# Reading the interface of a minibinder against dihydrofolate reductase

The surface this binder covered on dihydrofolate reductase from Bacillota combined a patch of beta strands with the helices and loops around it. It offered greasy side chains, exposed backbone groups and several acidic residues. The binder, a helical protein of 67 residues, met it mainly through its second and third helices and a short tail.

Target sequence: MERKVILYLAMSLDGFIADKNGGVGWMDLANNGEAFEGDYGYAAFSAEVDTVLMGMTTYRQITQELSPGAWPYVGMECQVFTHGAPPPDANAVFTSEDPAEAVHRLKARSGRNIWVCGGAQLARRMMALDLIDVYQLTVMPVILGGGVRLFPPEGPALPLRLTRHTVCNGVVELVYVRRDAPPPV

Starting binder: PTKEELAEKIKVLFKERNIPENLHPVILNVFDREAAKIDISTFSDAEQLALFDKVYAKFGLWQKFGI

Structure prediction before any mutation:
């Protein structure tokens, strides 16, 4: 089975992945106060991937702010796209490789799927290079009204095919592939 | 419960819910941040379980937010 590049992200109903300050505090607005047992599908998703791709801004945010001292992608290969030379980290490979070359190299090896974690700049570049095989997008029940768009307003149209949807606690996950992609096996 | 007592209960809940071990440190980080906002010393068993459920849900949702 071919390894898939999966864009796995939440966005507001109106298409933003972060507020005007680049923050994600608005994720708390999705909580309607009801009891809920689960993780919005993360454990199941993470079992299907063995590689995570991210930009340097996202890497710094994870290691310095969101999860200092507790790397969240244990058991996964992590590629961090940067033109810099950060200190070595056993959890990550820092690369200046073009994302298309990186995806080609990763798909040439056997393994599980490849997760595009963020941020907005990497996600947009991956989409512009047509490197995303699966759009696994979670629509939060929030109209944010502004911020960082997932999809640029002047980008080309891209026909998609819905393969799966899940509703959980007012949050809707939509899984799309390109319409010209082969049907799932 | 003390913070230490609740942490031991959380470790039991990780096993009961079959939560993969590689996720435990990250979930505990979310727990520490959420628990710092409230006074847990008088929490009943039901309130402790509700806190765990809130933390686990927040952990799962957080993974979808890449900036």
């Amino acid at each position: 089975m071919e390894r898939k590049v999966i864009l796995y992200l939440a966005m507001s109903l109106d298409g933003f992945i972060a507020d005007k300050n680049g923050g994600v505090g608005w994720m708390d607005l999705a909580n309607n106060g009801e009891a809920f047992e689960g993780d919005y599908g993360y454990a199941a998703f993470s079992a299907e991937v063995d590689t995570v791709l991210m930009g340097m801004t996202t890497y710094r945010q994870i290691t310095q702010e969101l999860s200092p001292g507790a790397w969240p992608y244990v058991g996964m290969e992590c590629q961090v796209f940067t033109h810099g030379a950060p200190p070595p980290d056993a959890n990550a490979v820092f690369t200046s490789e073009d994302p298309a070359e990186a995806v080609h190299r990763l798909k040439a090896r056997s393994g599980r799927n490849i997760w595009v974690c963020g941020g907005a700049q990497l996600a947009r570049r991956m989409m512009a290079l047509d490197l995303i095989d699966v759009y696994q997008l979670t629509v939060m029940p929030v109209i944010l009204g502004g911020g960082v768009r997932l999809f640029p307003p002047e980008g080309p149209a891209l026909p998609l095919r819905l393969t799966r949807h899940t509703v959980c606690n007012g949050v809707v996950e939509l899984v799309y592939v390109r319409r010209d992609a082969p049907p799932p096996v | 419960p003390t913070k230490e007592e609740l942490a031991e209960k959380i470790k039991v809940l990780f096993k009961e819910r079959n939560i993969p071990e590689n996720l435990h440190p990250v979930i505990l980080n979310v727990f520490d941040r959420e628990a710092a906002k409230i006074d847990i010393s008088t929490f009943s068993d039901a309130e402790q379980l509700a806190l765990f459920d809130k933390v686990y849900a927040k952990f799962g949702l957080w993974q979808k937010f890449g900036i």

All structures and outcomes here were computed, and none was confirmed by experiment. Each variant added one mutation to the current lead, the best design up to that point, and was compared with it.

## 1. I67N

The binder's last residue, Ile67, rested against the target's Gly22 and Gln61. With asparagine there, the modelled interface improved, and I67N was carried forward. Asn67 touched target Ala18, Thr57 and Val148 and hydrogen-bonded to the Gly22 backbone, while its own backbone bonded to Thr58 and Gln61. A polar residue probably suited these exposed polar groups better.

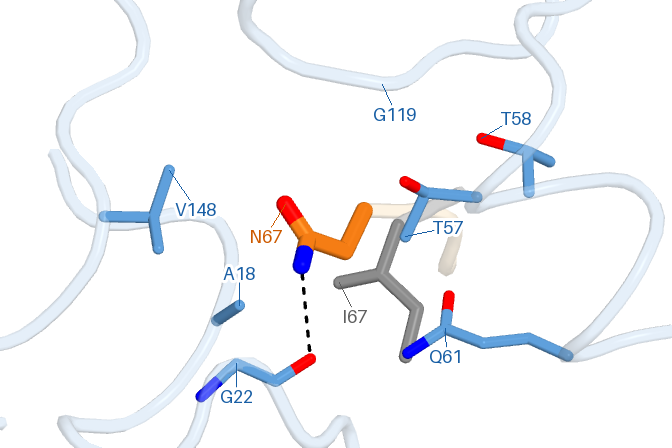
I67N beside target Gly22, Thr58 and Gln61, with the old side chain gray, the new one orange and target residues blue. Dashes in these pictures mark polar contacts in a single prediction; the description keeps to bonds found in a majority of the models.

## 2. N29V

In the binder's second helix, Asn29 hydrogen-bonded to the backbone of target Pro68 and touched Ala70. Valine ranked about the same and was not kept. It only grazed that loop, suggesting that the hydrogen bond was dispensable or offset by new contacts from binder Arg33.

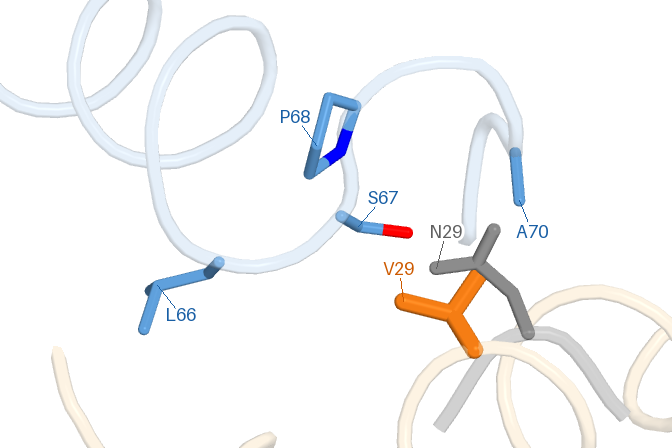
N29V beside target Leu66, Ser67, Pro68 and Ala70.

## 3. K64L

Binder Lys64 reached the target's strands, lying along Tyr8, Leu9 and Ala10. It hydrogen-bonded to Tyr8, Thr138 and the Tyr40 backbone and formed a salt bridge with Glu173. The leucine variant ranked lower. It preserved most of the packing and a backbone bond to Ala10, so losing the charged tip and its polar contacts was the likely cost.

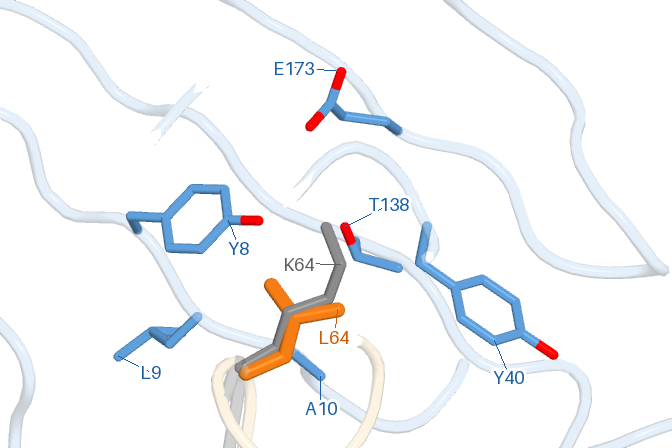
K64L among target Tyr8, Tyr40, Thr138 and Glu173.

## 4. D53N

Asp53, in the binder's third helix, sat near another negative charge, target Glu37. Swapping in neutral asparagine left the ranking essentially unchanged. Asn53 settled against Glu37, but a backbone bond between binder Ala57 and target Gly38 disappeared, perhaps cancelling any relief from repulsion.

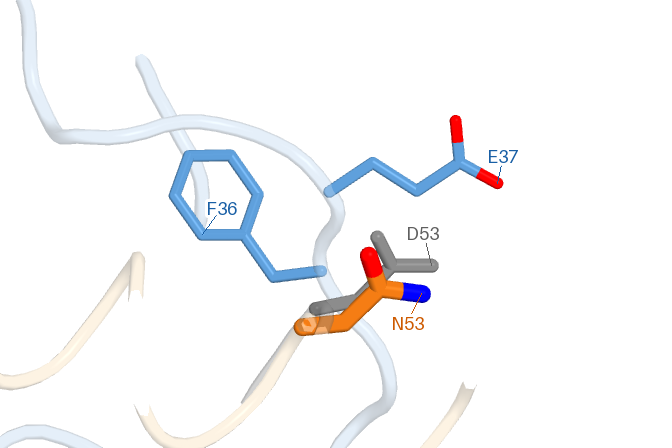
D53N next to target Phe36 and Glu37.

## 5. F65V

The ring of binder Phe65 nestled among target Ala10, Val24, Trp26, Met27 and Met140. Shrinking it to valine made little difference. Val65 still reached Val24 and Met27 and added target Leu66, which may have been enough hydrophobic contact.

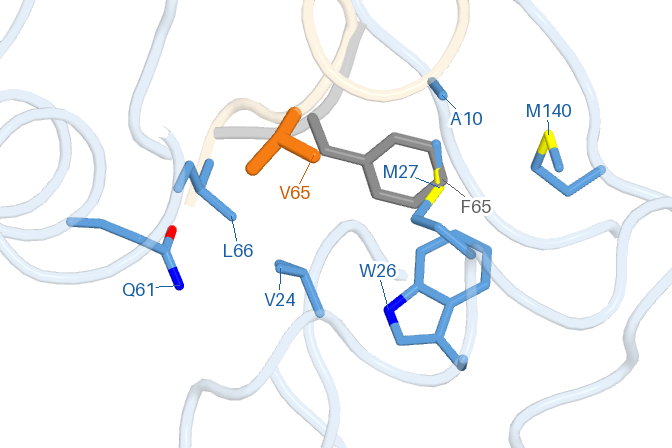
F65V among target Ala10, Val24, Trp26, Met27 and Met140.

## 6. G60H

Gly60, in the binder's third helix, made only glancing contact with target Asp39 and Tyr42. Histidine caused the modelled interface to deteriorate sharply. The binder could no longer be placed reliably, leaving no new contacts to interpret. Possibly the helix ran too close to the target to fit a bulky ring.

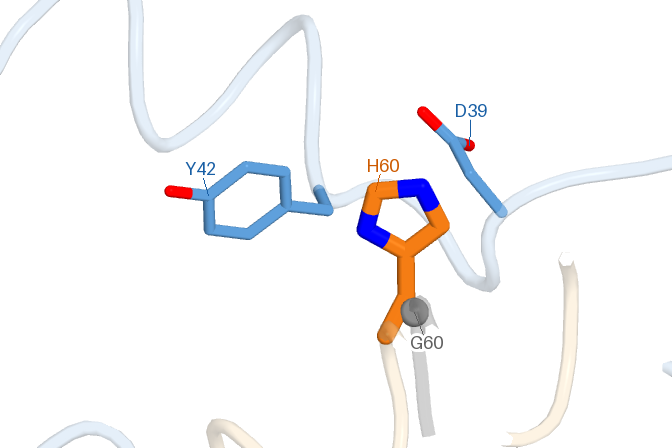
G60H near target Asp39 and Tyr42.

## 7. G66L

In the binder's tail, Gly66 brushed several target residues, including Ile17, Thr58 and Cys117. Leucine ranked level with the current lead. It lay against target Thr58, Ile62, Trp115 and Cys117, but the binder's second helix lost contacts with target Ala70 and Val74. Gains and losses may have balanced.

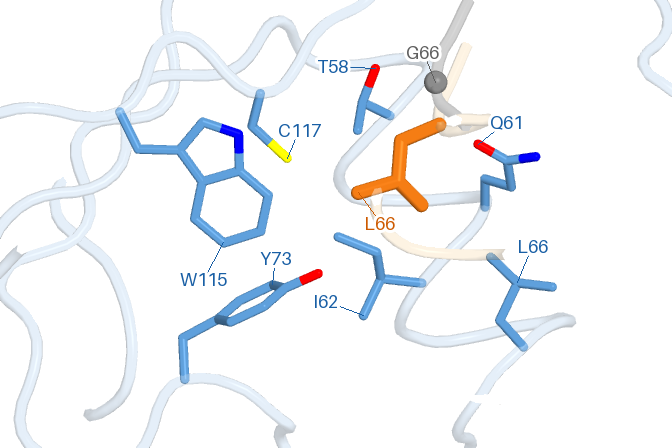
G66L among target Thr58, Ile62, Trp115 and Cys117.

## 8. G66F

The same lightly engaged Gly66 was next changed to phenylalanine. The ranking again hardly moved, and glycine stayed. The ring met target Thr58, Ile62, Leu66 and Cys117, while the same second-helix contacts vanished. There was apparently room for bulk here, but no net reward.

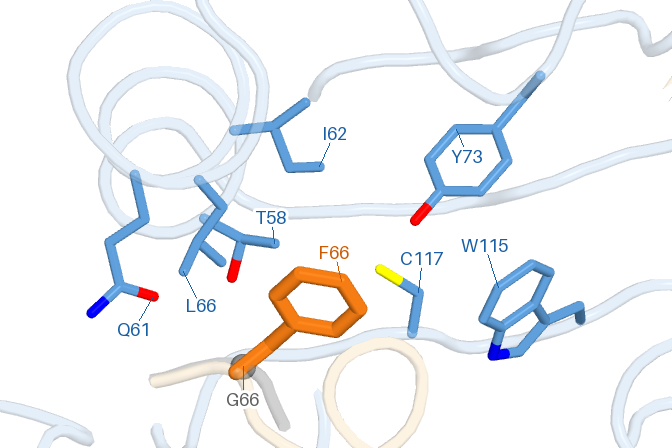
G66F among target Thr58, Ile62, Leu66 and Cys117.

## 9. L23T

Binder Leu23 leaned on Tyr42 and Ala43 in a target helix. With threonine, the modelled interface neither improved nor deteriorated appreciably. Thr23 had no consistent partner on the target, which suggested that the leucine's packing had contributed little.

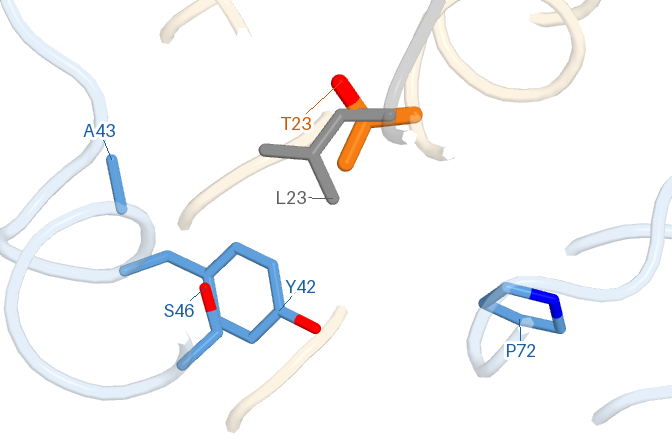
L23T near target Tyr42, Ala43 and Ser46.

## 10. Y56S

Binder Tyr56 lay across target Gly38 and Asp39 and hydrogen-bonded to the latter. The serine variant ranked far worse. Ser56 scarcely reached either residue, and a new salt bridge from binder Arg17 to target Glu37 did not compensate. The ring probably both covered the loop and held the hydroxyl within bonding distance.

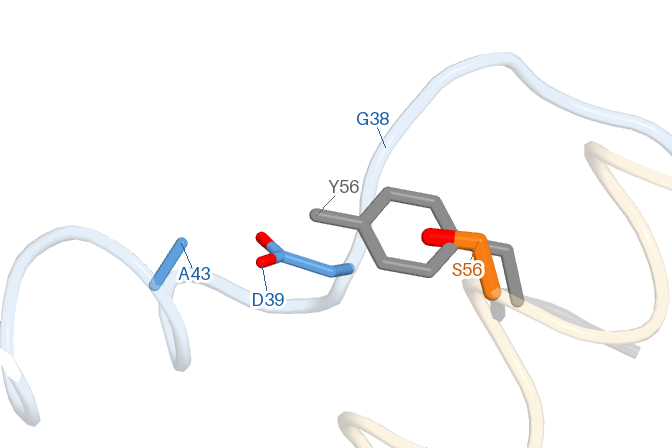
Y56S beside target Gly38, Asp39 and Ala43.

## 11. L61V

Leu61 of the binder touched target Tyr40 and Met140. When it was shortened to valine, the modelled interface deteriorated. Val61 contacted target Tyr40 and Met27 but not Met140. Its shorter reach may have been responsible, along with valine's poorer fit to helices.

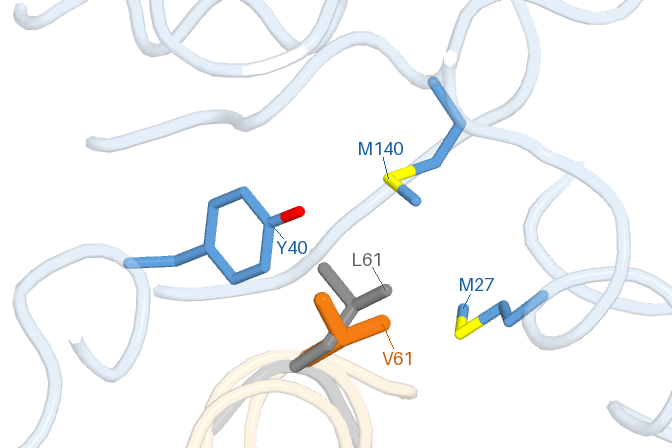
L61V among target Met27, Tyr40 and Met140.

## 12. N67V

Binder Asn67 tied the tail to target Gly22, Thr58 and Gln61 through hydrogen bonds. Valine in its place ranked lower. It touched target Ala18, Gly22 and Gln61 and made a backbone bond to Ala120, but the earlier hydrogen bonds were gone. As with isoleucine, a nonpolar side chain seemed a poor match.

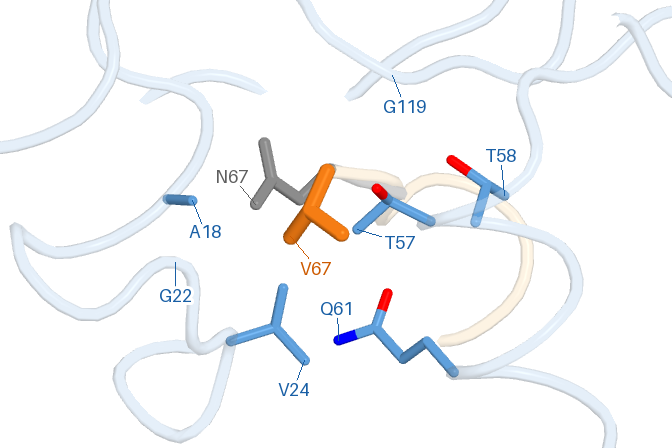
N67V near target Ala18, Gly22, Thr58 and Gln61.

## 13. N67S

Serine was then tried in place of Asn67, whose amide bonded to the target's Gly22 backbone. The two ranked about equally, so asparagine remained. Ser67 kept that bond and also bonded to target Gln61 and Ala120, supporting the idea that hydrogen bonding mattered more here than size.

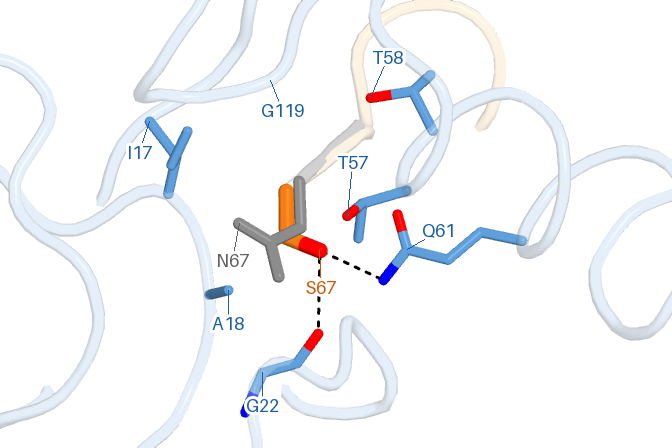
N67S near target Ala18, Gly22 and Gln61.

## 14. N67L

Leucine, similar in shape to asparagine, replaced binder Asn67 at its contacts with target Gly22, Thr58 and Gln61. This variant ranked worse. Leu67 rested on target Val24 and Gln61 without hydrogen bonds, again consistent with a preference for a polar side chain.

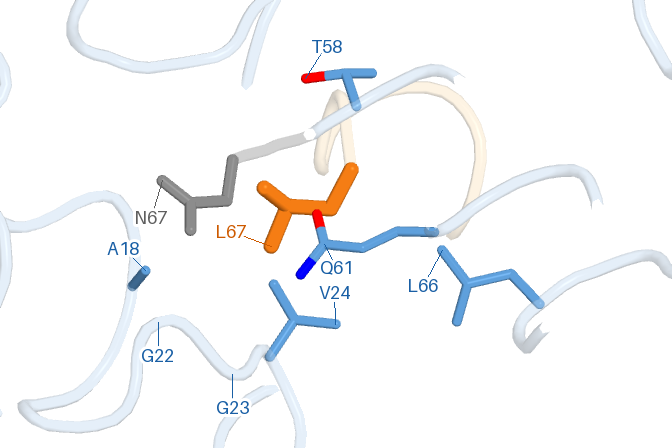
N67L near target Gly22, Val24 and Gln61, with the old binder laid onto the new pose.

## 15. W62Q

Bulky Trp62 in the binder's third helix covered target Met27, Leu66, Ser67 and Pro72. Glutamine ranked higher, and this variant became the current lead. Gln62 retained the Met27 contact and hydrogen-bonded to the Leu66 backbone, while binder Leu61 also reached Met27. Pairing with exposed backbone was plausibly worth more than the ring's broad coverage.

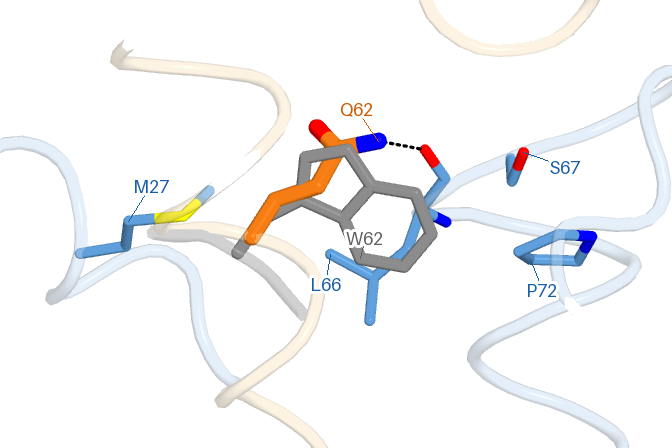
W62Q beside target Met27, Leu66, Ser67 and Pro72.

## 16. L61Q

Binder Leu61 now contacted target Met27, Tyr40 and Met140. A change to glutamine had no clear effect on the ranking and was not kept. Unlike valine, it still reached both Tyr40 and Met140, so length may have counted for more than strict hydrophobicity.

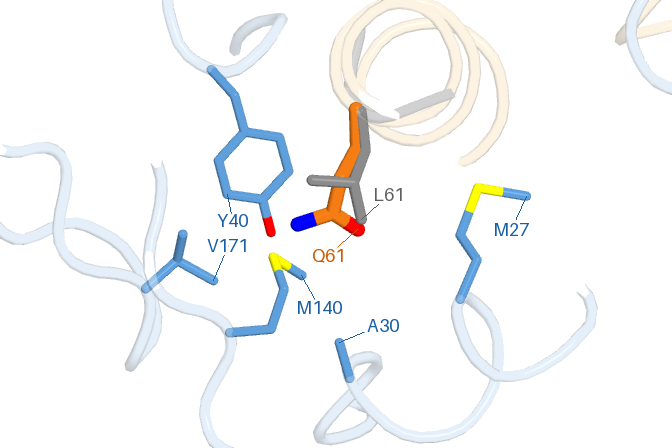
L61Q among target Met27, Tyr40 and Met140.

## 17. L23H

In the current lead, binder Leu23 touched only target Ala43. Histidine improved the modelled interface and was carried forward. His23 lay against target Tyr42 and Ala43 and hydrogen-bonded to Ser46, a bond that neither leucine nor threonine had made and a likely source of the gain. Elsewhere, binder Pro20 met target Ala43, and binder Lys58 formed a salt bridge with target Asp28.

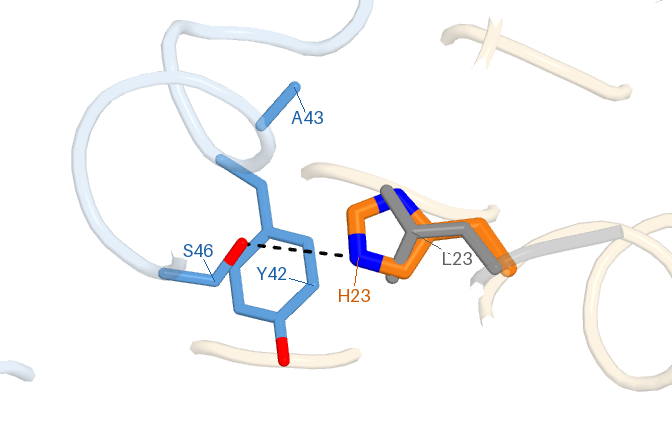
L23H beside target Tyr42, Ala43 and Ser46.

## 18. N29L

Binder Asn29, still bonded to the backbone of target Pro68 and touching Ala70, was changed to leucine. The ranking held steady, and asparagine stayed. Leu29 rested on target Ser67, which also gained a hydrogen bond from binder Gln62. As with valine, the position appeared tolerant.

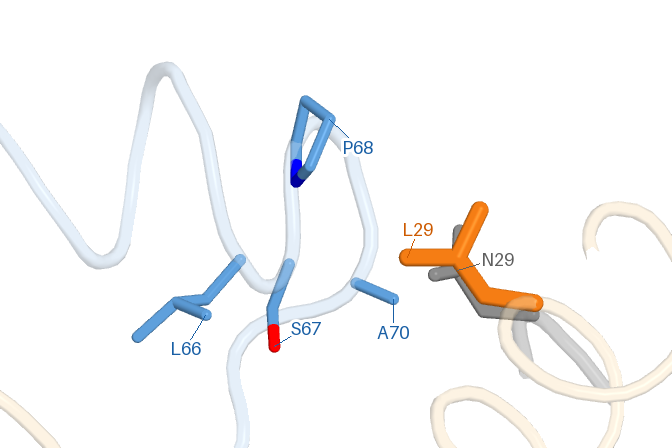
N29L beside target Leu66, Ser67, Pro68 and Ala70.

## What this target wants from a binder

The best design combined I67N, W62Q and L23H. It ranked far higher than the start, and its interface was predicted with confidence.

Final binder: PTKEELAEKIKVLFKERNIPENHHPVILNVFDREAAKIDISTFSDAEQLALFDKVYAKFGLQQKFGN

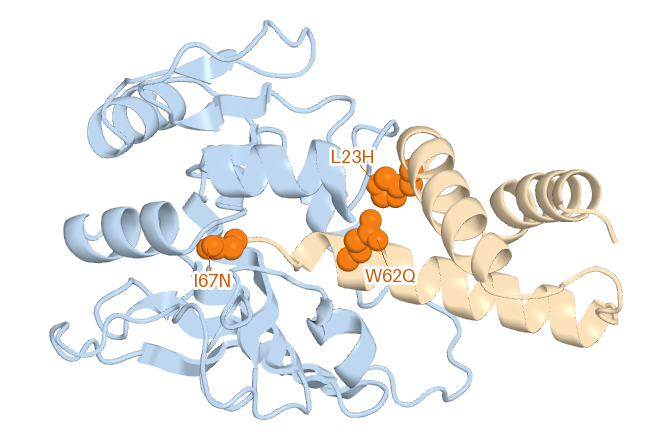
The final complex, with the target pale blue, the binder pale orange and side chains that differ from the start as orange spheres.

The predictions favored an interface built on the binder's third helix: tyrosine at 56 over target Gly38 and Asp39, lysine at 64 reaching target Thr138 and Glu173, and a side chain at 61 long enough to meet target Met140. Around that core they favored hydrogen-bonding residues, with histidine at 23 for target Ser46, glutamine at 62 for the target's Leu66 backbone, and asparagine or serine at 67 for nearby backbone groups.

Binder positions 29, 53, 65 and 66 accepted the replacements tried without clear gain or loss. By these predictions, the changes most worth avoiding were a bulky residue such as histidine at Gly60 and a small one such as serine at Tyr56, followed by leucine at 64, valine at 61 and an aliphatic side chain at 67.